Designing a minibinder against a four-helix bundle protein

A phenylalanine on one of the target's helices marks the centre of this binding site, with small residues, charged side chains and a neighbouring helix around it. The target is a four-helix bundle protein from Persicimonas caeni, and the binder is a 74-residue helical miniprotein. All structures, and every verdict on whether binding improves, declines or holds, are computed rather than measured.

Target sequence: MLGHEKLEVYGVALEFFALTSGTLEAIPRGHSKLKDQLDRASTSIMLNIAEGAGKRLPADKANFYTIARGSAFESAAVYDALQVRRLISDHDHEQGKWLLKRVVSMLNSMILNRVAQQ

Starting binder: MREPFTRDDFDRAVRRLEGLSRDERRDALREIREELFERFDALGEAIPGGDPAARKEFDNIFDFLVEIYRLLLE

A model of the two together, with the target as the first chain:
Amino acid sequence: MLGHEKLEVYGVALEFFALTSGTLEAIPRGHSKLKDQLDRASTSIMLNIAEGAGKRLPADKANFYTIARGSAFESAAVYDALQVRRLISDHDHEQGKWLLKRVVSMLNSMILNRVAQQ
Amino acid sequence: MREPFTRDDFDRAVRRLEGLSRDERRDALREIREELFERFDALGEAIPGGDPAARKEFDNIFDFLVEIYRLLLE
Repeated sequence: MLGHEKLEVYGVALEFFALTSGTLEAIPRGHSKLKDQLDRASTSIMLNIAEGAGKRLPADKANFYTIARGSAFESAAVYDALQVRRLISDHDHEQGKWLLKRVVSMLNSMILNRVAQQ
Repeated sequence: MREPFTRDDFDRAVRRLEGLSRDERRDALREIREELFERFDALGEAIPGGDPAARKEFDNIFDFLVEIYRLLLE
């Protein structure tokens, strides 16, 4: 088992990615810019968590976790845009935002913990 | 013991962007984002079963940051 696979935040990010994969499939034909933004942002969360978990230096870990957090906020912004345009269900919007709040909360702790260890 | 960043504070900050050039608006949004992240970092980790006031501030700042990210996408 790789180091990032033991992290609770990675599991939550994976749940968000799975939800988002279904959400993207349900969006009507078109809207490619928003779909691409969400696909890239949601993927970036998982990849940057995994990258940070593999780093040896606390500052390097914090840098990648900070990138993942930004991608989580970008994903949330796209979820809001999709809801305003009535392209996703209220349920998927609520679930996506809830998962993203959990990801951000855990990343905040992981970022602060690395900085505070100076 | 900083005062919470309220919806009124956020709305006021965003209103100041009116009339700015595209580059000035982007820079101002990034400054607001950095201040919001500083406050976010001061809250620390999520607070399951924690202080209701801290949870409310986390939710507010989360929402404000999402709005900033949306405005930066435009």

Five binder residues initially surround target Phe73: Phe37 and Phe40 from helix 2, and Phe62, Leu65 and Val66 from helix 3. Further along helix 3, Tyr69 also meets that ring. Binder Asp41 and Asp59 form salt bridges with target Arg69 and Lys101, respectively. Mutations are always in the binder and are made on the current lead, the best design so far.

1. Gly44→Val replaces a helix 2 glycine that grazes target Asn108 and Leu112, while Phe62→Tyr alters a ring lying against target Phe73, Lys97, Leu100, Lys101 and Val104. Predicted affinity rises, and both mutations enter the current lead. Val44 now rests firmly on target Asn108 and Leu112, and Tyr62 keeps target Phe73, Lys101 and Val104. Binder Leu73 gains target Val78, while binder Phe58 leaves target Ser105. Valine plausibly fills space that glycine leaves empty, though the two mutations' effects cannot be separated.

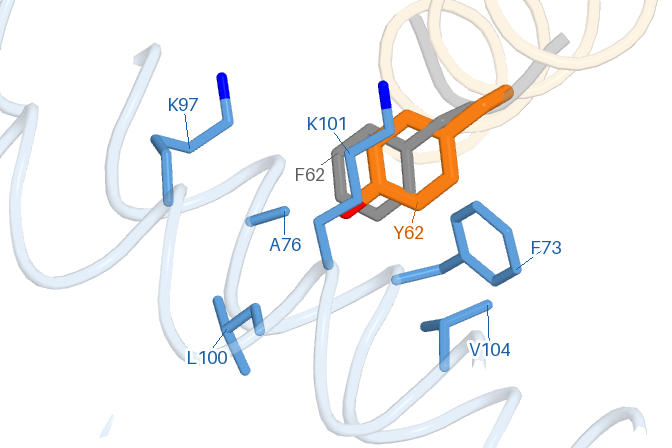
Phe62→Tyr, with the old side chain gray, the new one orange, and target residues including Phe73, Lys101 and Val104 blue. These views use one predicted model apiece and draw its polar contacts as dashes; some don't hold up in repeat predictions, and the text doesn't count them.

2. Phe58→Val, Tyr62→Phe and Leu65→Ala all lie in helix 3, where Phe58 brushes target Asn108 and the other two touch target Phe73. The modelled interaction gets much weaker. Phe62 makes broader contacts and binder Asp63 pairs with target Lys97, but Val58 has no steady partner, binder Phe40 leaves target Phe73, and binder Val44 loses its packing. Although Ala65 still reaches the target ring, the smaller side chains may support helix 2 poorly.

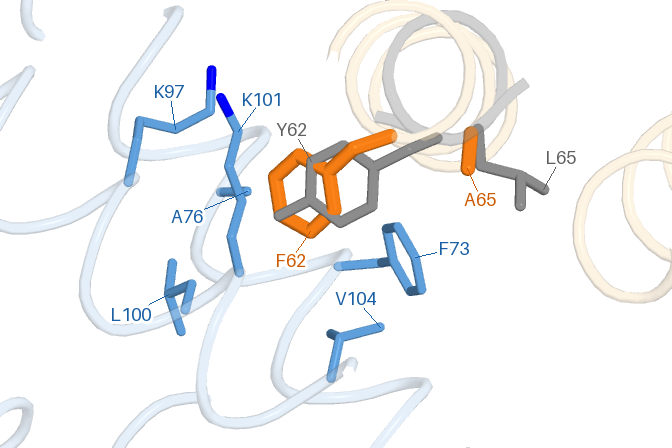
Tyr62→Phe and Leu65→Ala beside target Phe73, Leu100 and Val104.

3. Tyr62→Met, Tyr69→Phe and Leu73→Thr run along helix 3. Tyr62 borders target Phe73, Tyr69 covers target Gly70, Phe73 and Glu74, and Leu73 sits on target Ala77 and Val78. Predicted affinity falls steeply. No reliable bound arrangement emerges, so lost hydrophobic packing is only a possible cause.

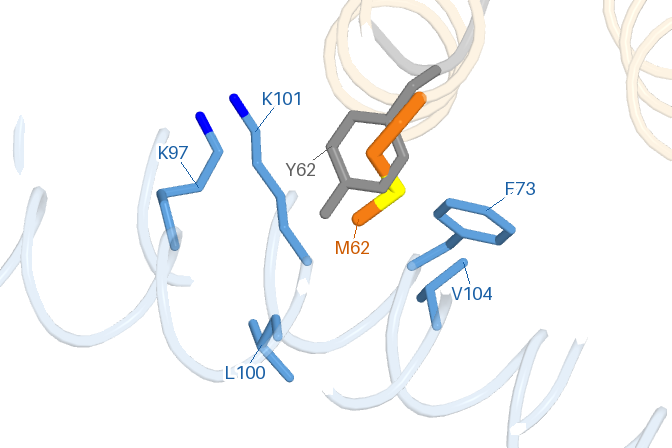
Tyr62→Met with target Phe73, Lys101 and Val104.

4. This mutant combines Tyr62→His, Val66→Ile and Glu74→Asp. Tyr62 and Val66 both meet target Phe73, Val66 also meets target Ala76, and the binder's terminal Glu74 has no lasting contact. Predicted affinity stays about level, and the current lead is kept. His62 holds only target Phe73 and binder Asp59 loses its salt bridge, but Ile66 adds target Ala77 and Asp74 skims target Lys33. Gains and losses may cancel.

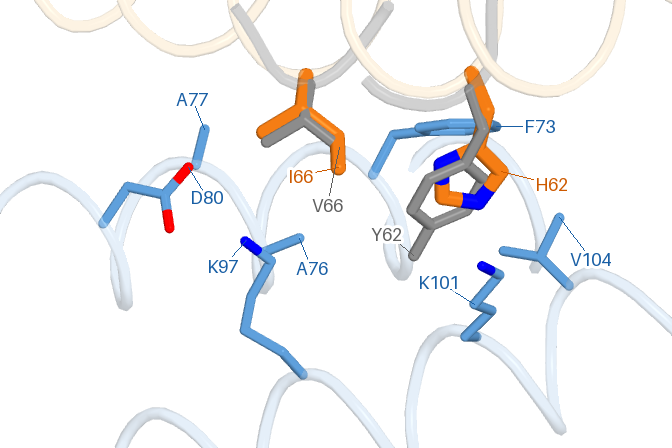
Val66→Ile and Tyr62→His near target Phe73, Ala76 and Ala77.

5. Asp41→Ala changes the partner of target Arg69, while Tyr69→Val and Leu73→Asn change residues covering the target helix from Gly70 to Val78. Together they are predicted to destabilize the complex severely. The binder cannot be placed with confidence, perhaps because a charge pair, an aromatic ring and a nonpolar contact all disappear at once.

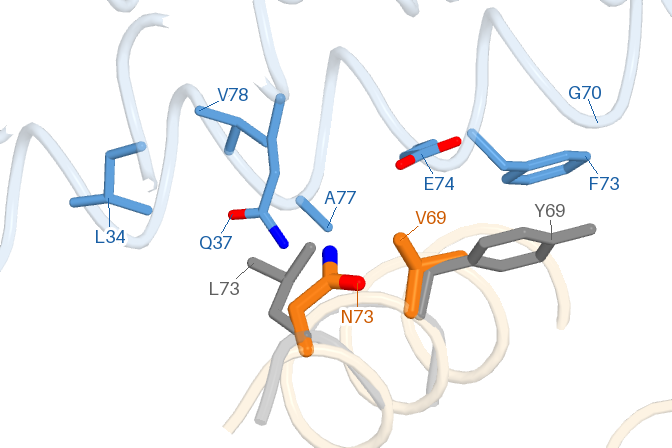
Leu73→Asn and Tyr69→Val, overlaid on the current lead's pose, with target Gly70, Phe73 and Val78.

6. Tyr62→Val, Val66→Thr and Tyr69→Asn alter three neighbours of target Phe73 on successive helical turns. The result is a far weaker modelled interaction, with no dependable geometry to inspect. Smaller or more polar side chains probably make a poor enclosure for the target's ring.

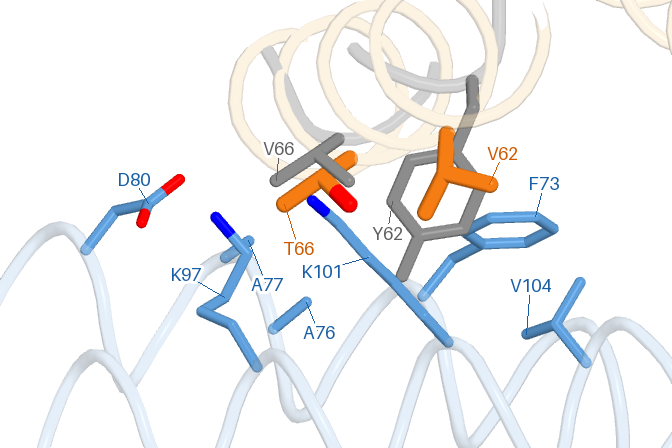
Tyr62→Val and Val66→Thr beside target Phe73, Ala76 and Val104.

7. Asp8→Arg in helix 1 and Ala53→Gly in helix 3 affect residues with no regular target contact. The modelled interaction is essentially unchanged, and neither mutation is kept. The new residues also stay clear of the target, which likely explains why even a charge reversal is tolerated.

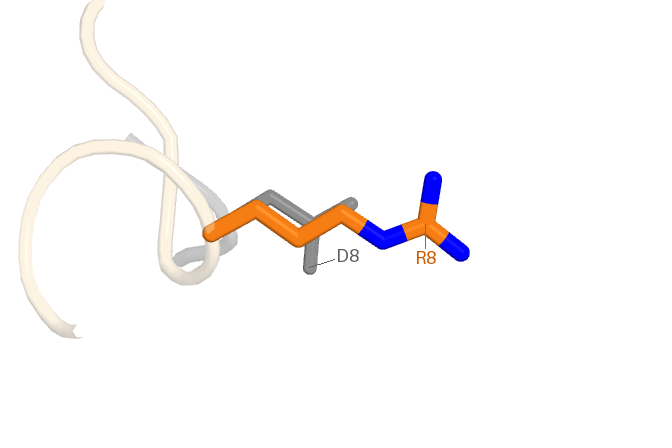
Asp8→Arg, with no target residue near enough to draw.

8. Leu65→His, Arg70→Glu and Leu73→Tyr replace helix 3 residues that touch target Phe73, Ala77, and the Ala77 and Val78 pair, respectively. Predicted affinity drops sharply, and the binder's position becomes uncertain. A polar histidine, a new negative charge near target Asp80 and a bulky tyrosine could each contribute.

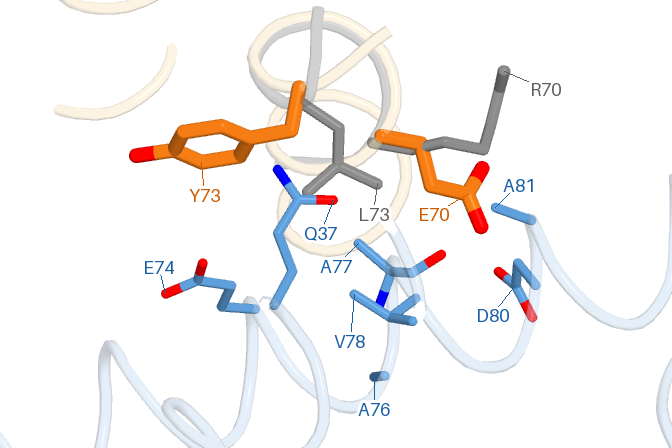
Leu73→Tyr and Arg70→Glu, overlaid on the current lead's pose, with target Ala77, Val78 and Asp80.

9. Pro52→Glu changes a helix 3 residue outside the interface, and Tyr62→Arg and Val66→Ile change two that flank target Phe73. The modelled interaction gets weaker. Ile66 again adds target Ala77, but Arg62 brings positive charge close to target Lys101, whose salt bridge with binder Asp59 disappears. Repulsion is a reasonable explanation, since mutant 4 accommodates both Ile66 and the loss of that bridge.

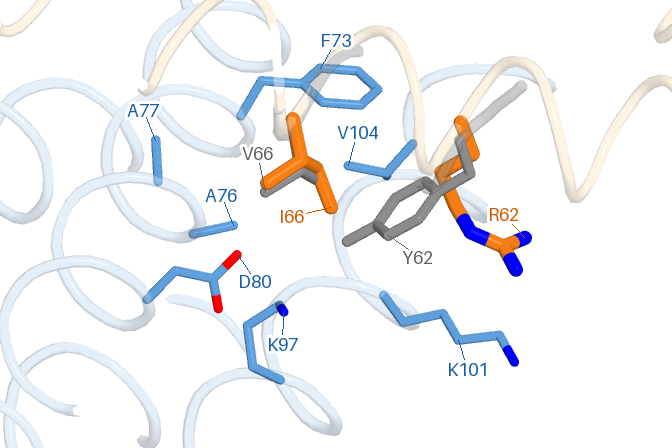
Val66→Ile and Tyr62→Arg with target Phe73, Ala77 and Lys101.

10. Phe37→Tyr adds a hydroxyl to the ring against target Arg69 and Phe73, and Tyr62→Phe removes one from the ring against target Phe73, Lys101 and Val104. Predicted affinity falls. Tyr37 keeps the same partners and Phe62 adds target Ala76 and Leu100. Binder Val44 and Phe58 also gain contacts, yet binder Asp41 loses its salt bridge and binder Arg70 and Leu73 leave target Ala77. The new hydroxyl may disturb the surroundings of target Arg69.

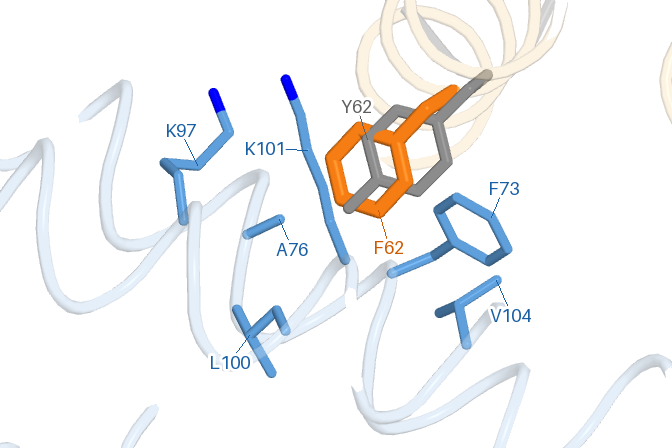
Tyr62→Phe among target Phe73, Ala76, Leu100 and Val104.

11. Leu65→Arg changes a contact with target Phe73, and Leu73→Phe changes one with target Ala77 and Val78. This pair is predicted to destabilize the complex greatly, leaving no trustworthy model of the contacts. Burying a charge is generally costly, and a rigid ring may fit badly where leucine sat.

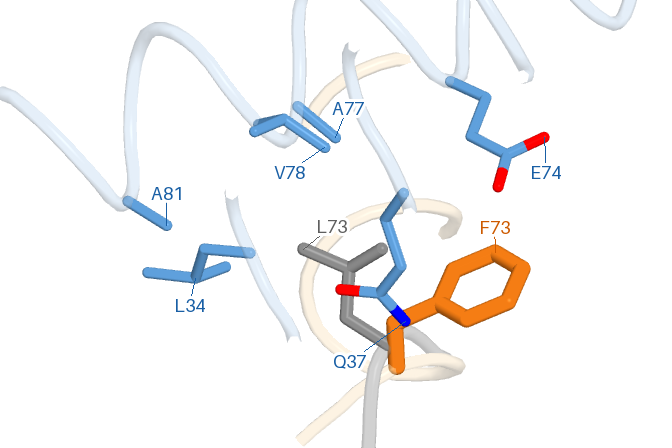
Leu73→Phe, overlaid on the current lead's pose, near target Leu34, Ala77 and Val78.

12. Tyr62→Leu replaces the ring spanning target Phe73, Lys101 and Val104, while Leu65→Ile reshapes another contact with target Phe73. A large fall in predicted affinity follows. Both new residues touch only that target ring, binder Phe40 leaves target Val104, and binder Asp59 loses its salt bridge. Leu62 seems too short to span the two target helices.

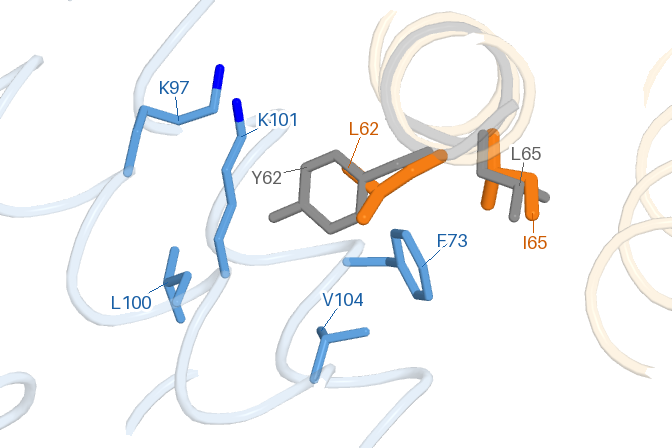
Tyr62→Leu and Leu65→Ile with target Phe73, Lys101 and Val104.

13. Val44→Leu enlarges the residue on target Asn108 and Leu112, and Tyr62→Gln exchanges the ring between target Phe73 and Val104 for an amide. The modelled interaction weakens. Leu44 retains only target Asn108 and Gln62 only target Phe73, while binder Phe40, Asp59 and Leu73 each lose a partner. Compact valine and broad tyrosine may simply match these surfaces better.

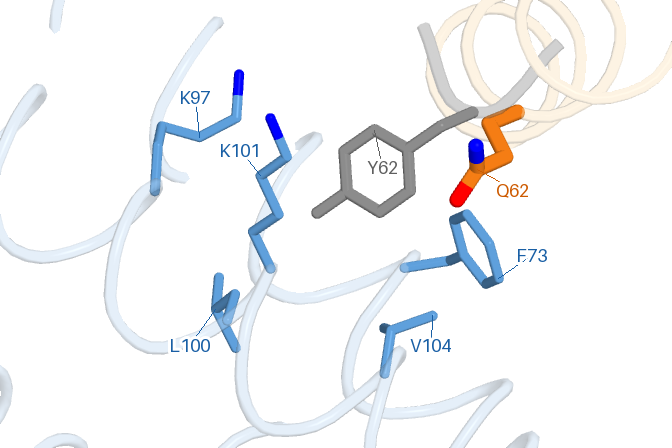
Tyr62→Gln beside target Phe73, Lys101 and Val104.

14. Tyr62→Leu removes a ring next to target Phe73, and Leu73→Tyr introduces one at the contact with target Ala77 and Val78. Predicted affinity is far lower, and no convincing placement is found. Each mutation has already appeared in a mutant with a large predicted loss, so either or both could be responsible.

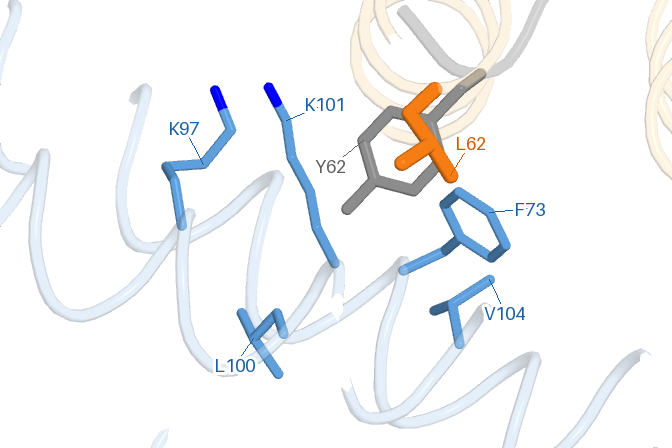
Tyr62→Leu near target Phe73, Leu100 and Val104.

15. Phe37→Tyr and Asp41→Ser alter two partners of target Arg69, while Glu74→Tyr changes the binder's unengaged last residue. The complex is predicted to be strongly destabilized. Tyr37 packs as before, but Ser41 makes only glancing contacts, as does Tyr74 with target Ala81 and Arg85. Losing the salt bridge probably matters, and gains such as a hydrogen bond from binder Tyr62 to the backbone of target Lys97 do not compensate.

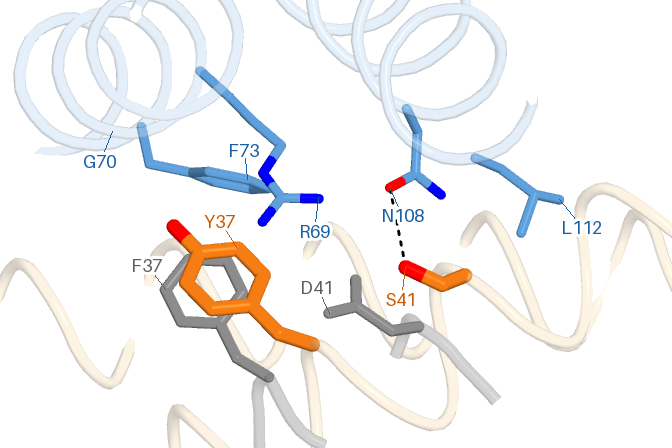
Phe37→Tyr and Asp41→Ser with target Arg69, Phe73 and Asn108.

16. Phe37→Tyr and Leu65→Ile modify two contacts with target Phe73, and Pro48→Ala changes a helix 2 residue with no steady target partner. Predicted affinity declines. The contacts stay the same and do not explain why, although Tyr37 also accompanies the declines in mutants 10 and 15.

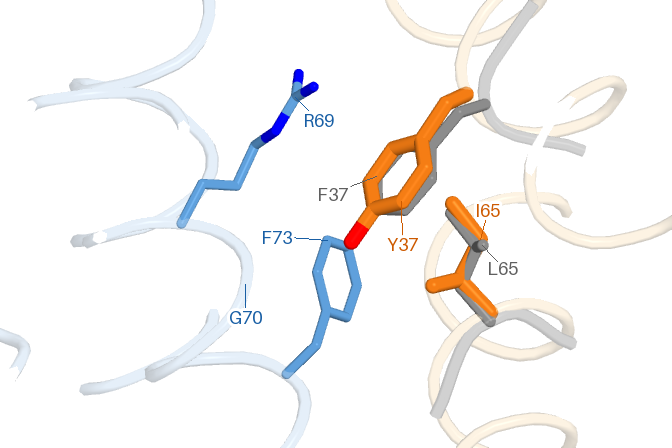
Phe37→Tyr and Leu65→Ile beside target Arg69, Gly70 and Phe73.

17. Gly19→Arg changes a loop residue outside the interface, Phe58→Tyr extends the ring that brushes target Asn108, and Leu65→Ile alters a neighbour of target Phe73. The modelled interaction gets stronger, and all three enter the current lead. Tyr58 forms a hydrogen bond with target Asn108, Ile65 stays on target Phe73, and Arg19 finds no steady partner. Binder Asp59 loses its salt bridge. The hydrogen bond is the likeliest benefit, but no mutant tests it alone.

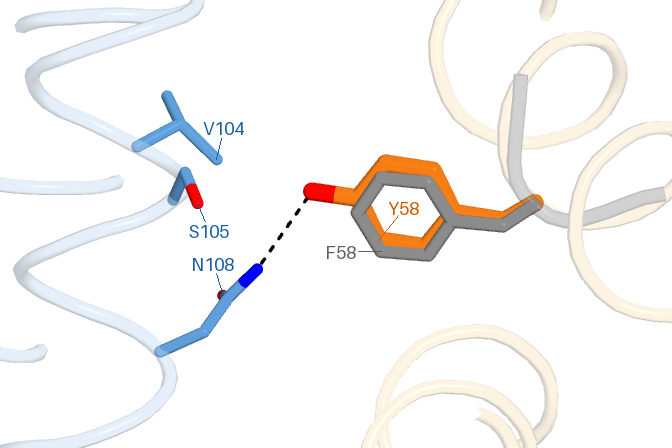
Phe58→Tyr with target Val104, Ser105 and Asn108.

Mutant 17 is the best design overall, carrying Gly19→Arg, Gly44→Val, Phe58→Tyr, Phe62→Tyr and Leu65→Ile. Its predicted binding is far stronger than that of the starting binder, and its interface is modelled with confidence.

Final binder: MREPFTRDDFDRAVRRLERLSRDERRDALREIREELFERFDALVEAIPGGDPAARKEYDNIYDFIVEIYRLLLE

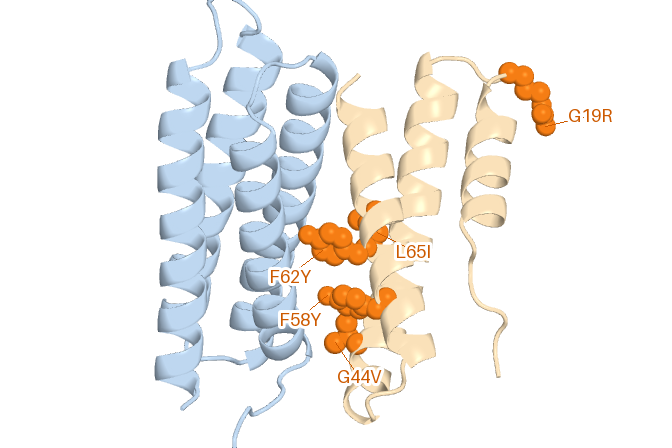
The final complex, with the target pale blue, the binder pale orange, and side chains that differ from the start as orange spheres.

The predictions favor a largely nonpolar enclosure for target Phe73, built from binder Phe37, Phe40, Tyr62 and Tyr69, with leucine or isoleucine at 65 and valine or perhaps isoleucine at 66. Tyrosine suits binder position 62, where it also reaches target Lys101 and Val104. Around this core, they favor binder Asp41 opposite target Arg69, a compact valine at 44 against target Asn108 and Leu112, a hydrogen-bonding tyrosine at 58, and leucine at 73 over target Ala77 and Val78. The salt bridge from binder Asp59 appears dispensable.

Because the mutations come in groups, the warnings about single binder positions are inferences. The predictions argue against tyrosine at 37, removing the acid at 41, aliphatic or positively charged residues at 62, tiny or polar residues at 65, replacing Tyr69, and aromatic or polar residues at 73.